# Tuning an antibody Fv against a Pseudomonas adhesin

The starting design was an antibody Fv whose heavy chain (HC) lay mainly against the strands of a Pseudomonas adhesin, while its light chain (LC) met the adhesin's loops.

Target sequence, possibly a single domain: MTKTTPTTTTAENDKLAESRGHIKVEFGQDSPVTLNSVHLGPLPEGAGIMRGSKLENVKSKDFIQLTYPRNPMIGSPQNYTYPNDFENMVAEWTYYKDEKYHTAKSGNLKITIETLGETAKGEYSFKTENDIEISGNFDLRPRTLS

Starting design: VH: EVQLQQSGPVLVKPGASVKISCKASGYTSIFDYFHWVRQSNGKSLEWIGRIWAEIGKTSYKHNFKDKASLTVDKSSSTAYMELHSLTSEDSAVYYCARNYFDYWGQGTTLTVSS VL: QAVVTQESALTTSPGETVTLTCRSSTGAITTSNYVNWVQEKPDHLFTGLIAGTSNRFPGVPARFSGSLIGDKAALTITGAQTEDEAIYFCALVYKRLTVFGGGTKLTVL

Backbone model:
Amino acid sequence: MTKTTPTTTTAENDKLAESRGHIKVEFGQDSPVTLNSVHLGPLPEGAGIMRGSKLENVKSKDFIQLTYPRNPMIGSPQNYTYPNDFENMVAEWTYYKDEKYHTAKSGNLKITIETLGETAKGEYSFKTENDIEISGNFDLRPRTLS
Amino acid sequence: EVQLQQSGPVLVKPGASVKISCKASGYTSIFDYFHWVRQSNGKSLEWIGRIWAEIGKTSYKHNFKDKASLTVDKSSSTAYMELHSLTSEDSAVYYCARNYFDYWGQGTTLTVSS
Amino acid sequence: QAVVTQESALTTSPGETVTLTCRSSTGAITTSNYVNWVQEKPDHLFTGLIAGTSNRFPGVPARFSGSLIGDKAALTITGAQTEDEAIYFCALVYKRLTVFGGGTKLTVL
């Protein structure tokens, strides 16, 4: 049996799994925002995508999208540099706010994964293509603890 | 089941612009990229670019930046590619594909003829 | 600029195992790379086979497998069938752009 976590089925592979926890966003000089509608989705070869948005009671389209590279080490903190460790991935680090996207030019990720595809905890920072600083932390866990 | 339905074949004169559509049906997710690829005589494929459907962010191969414009109409689940300043060298079959190239449209034949 | 190279043509027979390769001018293809394999059958019928080096799409026959061999990505057909006669493309993501190989025409005699 293969040990690959990502599947490529259209329905399963393209759907972000609902998680619990948060992603915190510090955007430039704005007050920090904590996003509690969070999702963790598999990407091919054990990579992952992390999404955070506001709760549905506000008609906001704002979100943050972060990723982590394939084949991460499990159970210990790992440090990655964006884009160098991410250049072979299509998915981009982006903060979408007020119908404008703020795409990462460079950044850093510190991440600990205890269960691949189910948990991710750490901190991130990036500078956008327009030189805006974005940073924060995250803690994503399954809705049902495994 | 995902299907990608493209608009029909196009015959135009040099210098024209054309807009090709790609309508997605079936399941879609918030992580959807639509790719555009052309196949010229021979067998080679050229990646033109992609659009992140959720937010409309585009990325292009450098030589197509001024040739192609990608858009999406989210309400109709339709991706569009407009091709500008056409020459006979742009005659090809143009495809849309999603994400990891799992599903492809049927192709749109573009003929640019004087 | 990245150039992705494939065999132009290969011939096999029903029941044989055949391996198609995909090489990058930018260096070795490793587990950090995203490589997709696509099949083109007559009348421009394109179907995805493999994502992310080794992950088969649902409905793709188990005889198709993806792997890394040395510095290259590989598509192996174990027990080739006559309907496998097609053109096979690999696609490599490099600096967030997709680069297609030239395609391998597989003939099954």

Numbering runs sequentially along each chain, and residues without an HC or LC label belong to the target. In CDR-H2, HC Trp52 and HC Ile55 covered a largely aromatic patch, flanked by salt bridges from HC Glu54 to Arg51 and from HC Lys57 to Glu92. CDR-L1 lay beside Arg70 and Asn88, CDR-L2 beside Glu45, and CDR-L3 along the stretch from Tyr82 to Val90. All structures and effects described here came from computation, with nothing measured experimentally.

Each mutant was built on and compared with the baseline, the best design up to that point.

## The aromatic patch and the Asn88 loop

HC W52Q replaced a tryptophan that rested against Phe63, Gln65 and Thr94. The mutant was predicted to bind far worse and was set aside. The glutamine hydrogen-bonded to Gln65, but the binder shifted, separating HC Glu54 from Phe63 and HC Ile55 from Tyr96. A hydrogen bond probably could not repay the loss of the broad indole surface.

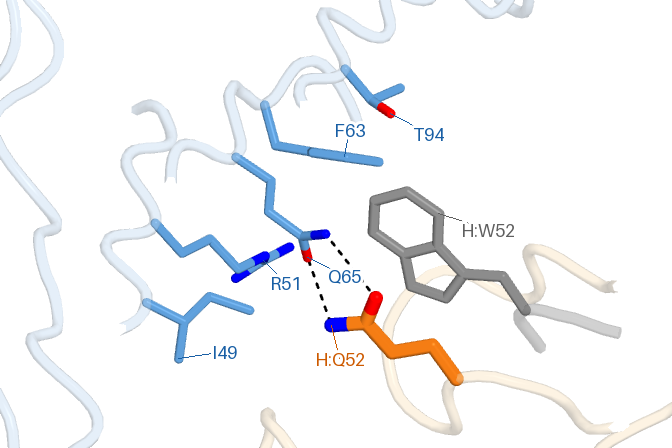
HC W52Q near Phe63, Gln65 and Thr94, with the old side chain in gray, the new one in orange and target residues in blue. The close-ups each come from a single predicted structure, whose polar contacts are dashed; the text follows the consensus of the predictions, so the two can differ.

LC S32N changed a serine that only grazed Arg70 and Asn88. Predicted affinity was higher, and this mutant became the baseline. The binder repositioned, and LC Asn32 made a backbone hydrogen bond with Asn88. Because serine has the same backbone atoms, the new side chain may have helped indirectly, by changing how CDR-L1 sat.

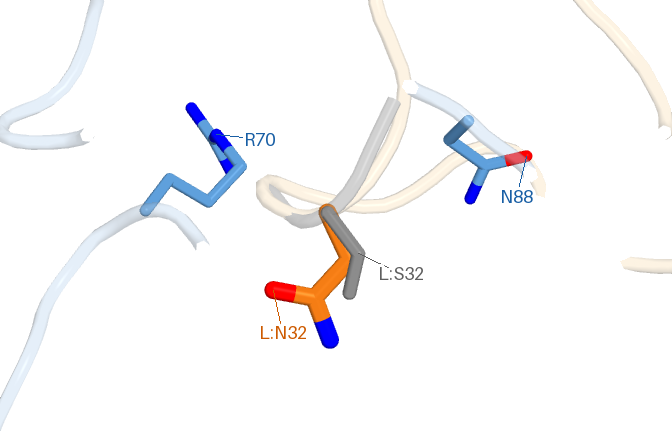
LC S32N beside target Arg70 and Asn88.

## Around Glu45 and Glu92

LC T53I, made with LC S32N in place, exchanged a threonine at the fringe of Glu45 for a nonpolar residue. Predicted affinity was about the same, so the baseline stood. The isoleucine formed a backbone hydrogen bond with Glu45, which apparently added little.

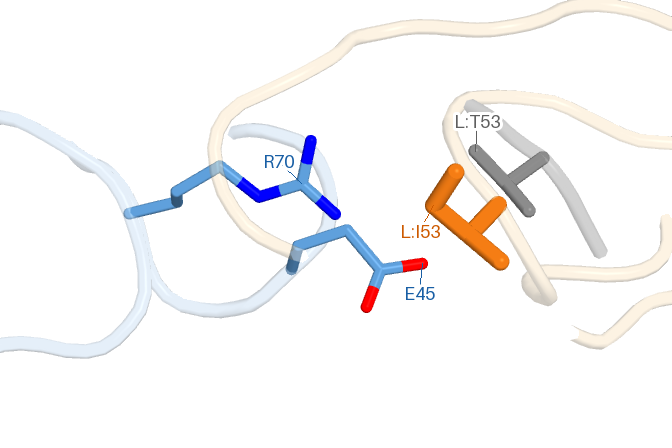
LC T53I beside target Glu45 and Arg70.

HC K57V replaced the lysine that paired with Glu92 and lay along Tyr101 and Thr103. By the model, this mutant was far less likely to bind. In a shifted pose, valine reached only Tyr101. Lysine offers a hydrocarbon stem for packing and a charged tip for pairing, and a short branched side chain probably could not do both jobs.

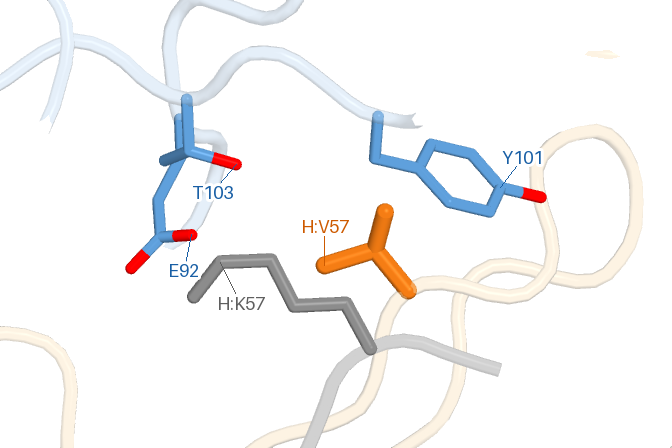
HC K57V among target Glu92, Tyr101 and Thr103.

## The loops facing CDR-L3 and CDR-L2

LC Y94L altered a tyrosine in glancing contact with Glu87 and Asn88. The mutant was predicted to bind about as well as the baseline and was not kept. Leucine merely brushed Asn88, and as the pose moved, LC Arg96 traded its backbone bond with Glu87 for a salt bridge to Glu92. The aromatic ring seemed dispensable here.

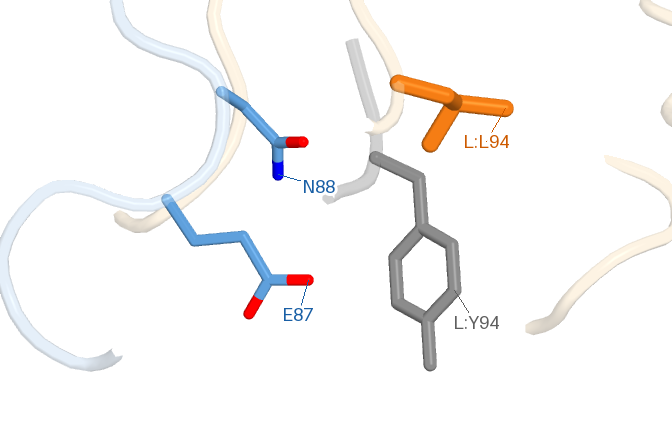
LC Y94L next to target Glu87 and Asn88.

LC R96G removed an arginine that, in this baseline, leaned on Tyr82 and Glu92 and hydrogen-bonded to Tyr82 and the backbones of Phe86 and Glu87. Predicted affinity was lower. Glycine held no lasting contact, and the shifted binder lost the packing of HC Arg50 and LC Val93 on Val90. With its long reach and hydrogen-bond donors, arginine likely tethered CDR-L3 to this loop.

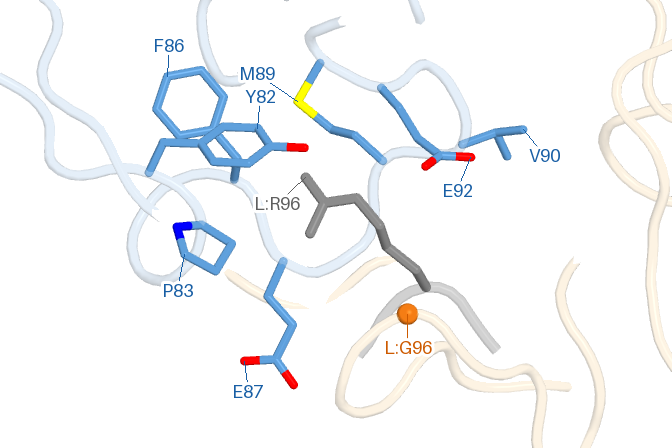
LC R96G with target Tyr82, Phe86, Glu87, Val90 and Glu92.

LC T53V swapped the hydroxyl of the threonine skirting Glu45 for a methyl group. The model found binding about equally likely, and the threonine stayed. Valine only skimmed Glu45 and Arg70, suggesting, as isoleucine had, that the hydroxyl mattered little.

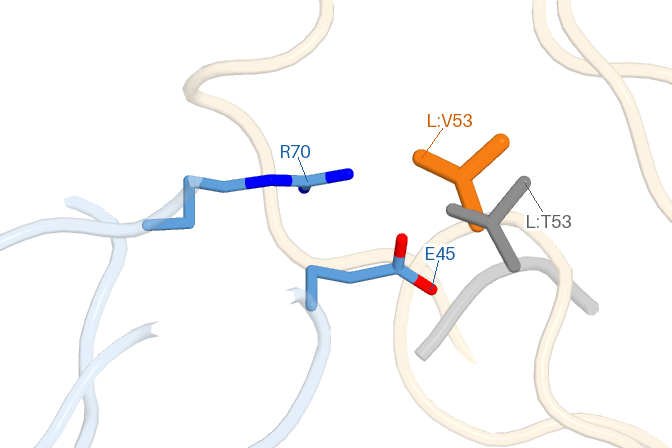
LC T53V near target Glu45 and Arg70.

## The strands under CDR-H2

HC W52Q was next made in the LC S32N background, where the tryptophan still covered Phe63, Gln65 and Thr94. Predicted affinity was again far lower. Glutamine bonded to Gln65 as before, and the same neighboring contacts with Phe63 and Tyr96 disappeared. The repeat suggested that the tryptophan also helped seat the rest of its loop.

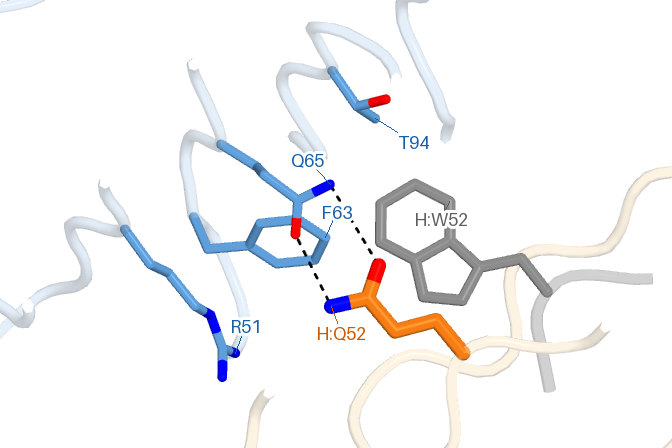
HC W52Q with target Arg51, Phe63, Gln65 and Thr94.

HC I55H put histidine in place of an isoleucine nestled among Phe63, Tyr96 and Tyr101. This mutant was predicted to bind worse. Histidine kept Phe63 and made a backbone hydrogen bond with Tyr101, but the pose changed and HC Trp52 lost its packing on Phe63, Gln65 and Thr94. A flat, polar ring probably fitted this site poorly, and some of the cost may have come through the dislodged tryptophan.

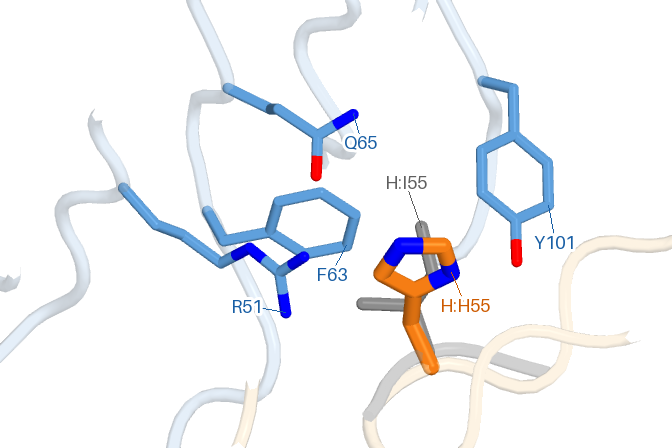
HC I55H near target Phe63, Gln65 and Tyr101, with the old binder laid onto the new pose.

## The polar contacts at Glu87 and Arg70

LC K95R changed a lysine whose backbone hydrogen-bonded to that of Glu87. Predicted affinity hardly moved, and the edit was not carried forward. The arginine lacked that bond and sat loosely by Asn88. Either the bond was worth little, or new packing elsewhere, such as HC Ile30 on Arg51, offset its loss.

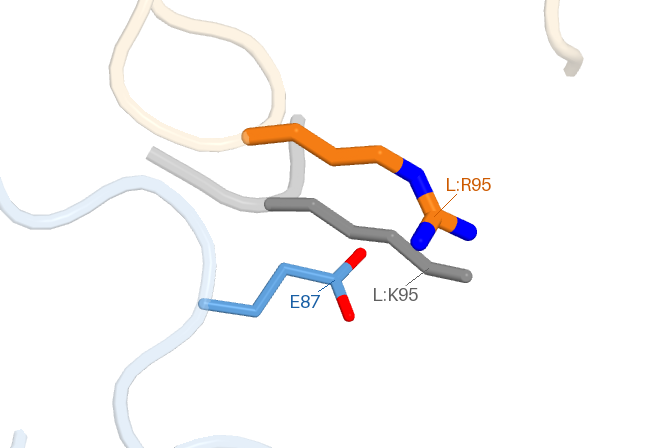
LC K95R beside target Glu87.

LC T31S trimmed a methyl group from a threonine that had a backbone hydrogen bond with Arg70. The mutant was about as likely to bind, by the model, leaving the baseline in place. Serine made only faint contact with Arg70 and Asn71, so this bond also appeared expendable.

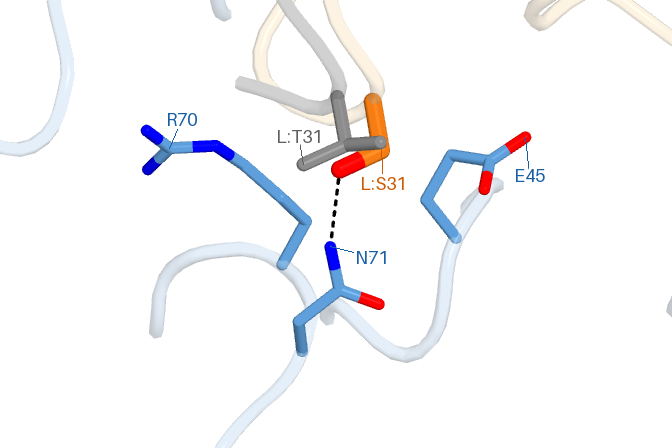
LC T31S near target Arg70 and Asn71.

LC T53D introduced a negative charge where threonine lightly met Glu45. Predicted binding was essentially unchanged, and the edit was dropped. In a shifted pose, aspartate formed a salt bridge with Arg70 but also sat close to the negative Glu45. Attraction and repulsion may have cancelled, though the similar results with isoleucine and valine pointed to a generally tolerant position.

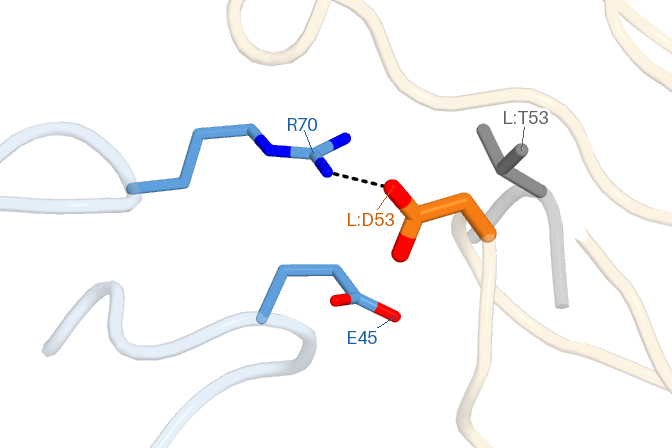
LC T53D with target Glu45 and Arg70.

## The surface around Thr94 and Tyr101

HC W52S placed a small polar residue where tryptophan spanned Phe63, Gln65 and Thr94. The mutant was predicted to bind far worse. The model could not place the binder reliably, so no new contacts could be read. Taken with glutamine, serine suggested a need for a large nonpolar surface here.

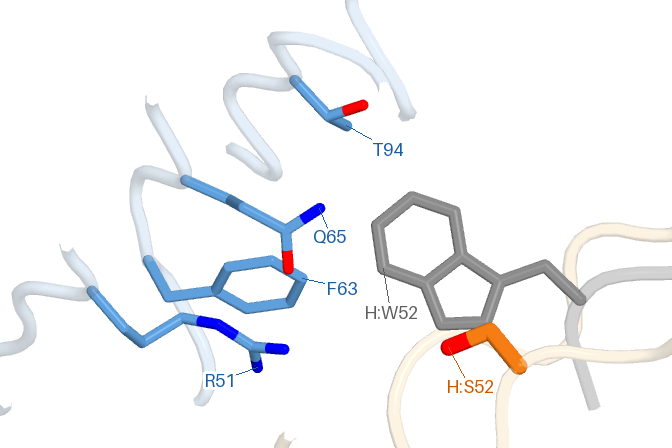
HC W52S with target Phe63, Gln65 and Thr94.

HC K57N substituted a neutral amide for the lysine that bridged to Glu92 and touched Tyr101 and Thr103. Predicted affinity was far lower, and the binding arrangement was too uncertain to interpret. Asparagine and valine both lack lysine's length and charge, so either loss, or both, could have been responsible.

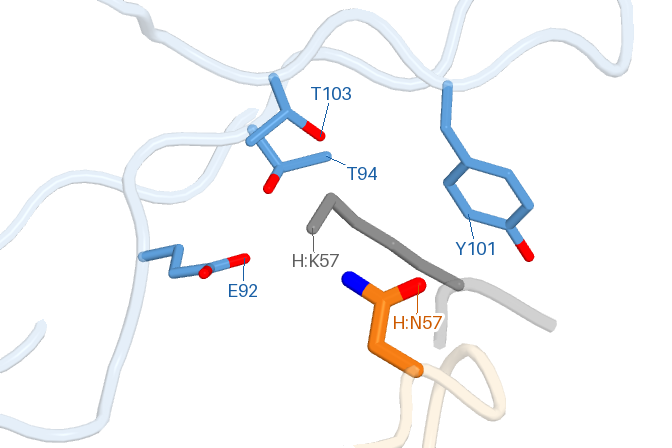
HC K57N with target Glu92, Tyr101 and Thr103.

## Between Arg70 and Met89

LC Y34A cut back a tyrosine that lay against Arg70 and Met89 in the baseline. The mutant was predicted to bind better and became the new baseline. The binder resettled with the alanine against Glu45 and Arg70. HC Tyr100 gained packing on Glu45, LC Asn55 hydrogen-bonded to the Pro44 backbone, and LC Val93 exchanged Val90 for Met89. Despite making contacts of its own, the bulky ring may have held the binder away from the Pro44–Glu45 loop.

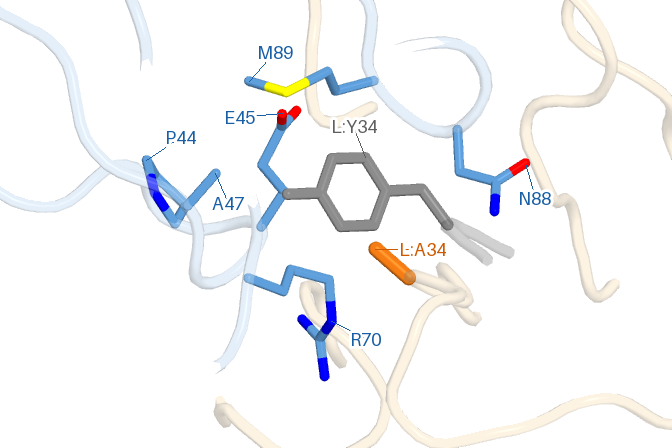
LC Y34A among target Pro44, Glu45, Arg70 and Met89.

## The whole interface

The best design carried LC S32N and LC Y34A with an unchanged HC. It was predicted to bind far better than the starting design, and its interface was modelled with confidence.

Final design: VH: EVQLQQSGPVLVKPGASVKISCKASGYTSIFDYFHWVRQSNGKSLEWIGRIWAEIGKTSYKHNFKDKASLTVDKSSSTAYMELHSLTSEDSAVYYCARNYFDYWGQGTTLTVSS VL: QAVVTQESALTTSPGETVTLTCRSSTGAITTNNAVNWVQEKPDHLFTGLIAGTSNRFPGVPARFSGSLIGDKAALTITGAQTEDEAIYFCALVYKRLTVFGGGTKLTVL

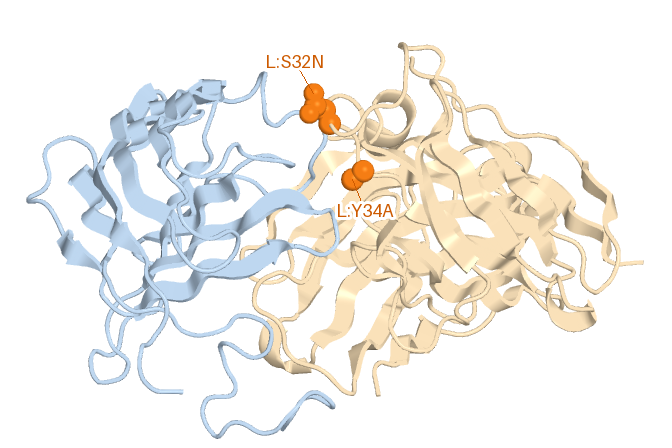
The final complex, with the target in pale blue, the binder in pale orange and side chains that differ from the start as orange spheres.

Against this adhesin's strands, the predictions favored a large aromatic at HC 52 over Phe63, Gln65 and Thr94, a branched hydrophobic residue at HC 55 among the aromatic rings, and a long, positive side chain at HC 57 reaching Glu92. Against its loops, they favored arginine at LC 96, asparagine at LC 32 and a small residue at LC 34, where alanine apparently made room for contacts with Pro44 and Glu45. LC 31, 53, 94 and 95 tolerated the substitutions tried but gained nothing clear from them. The changes to avoid, by the model, were smaller polar residues at HC 52, histidine at HC 55, short neutral residues at HC 57 and loss of the side chain at LC 96.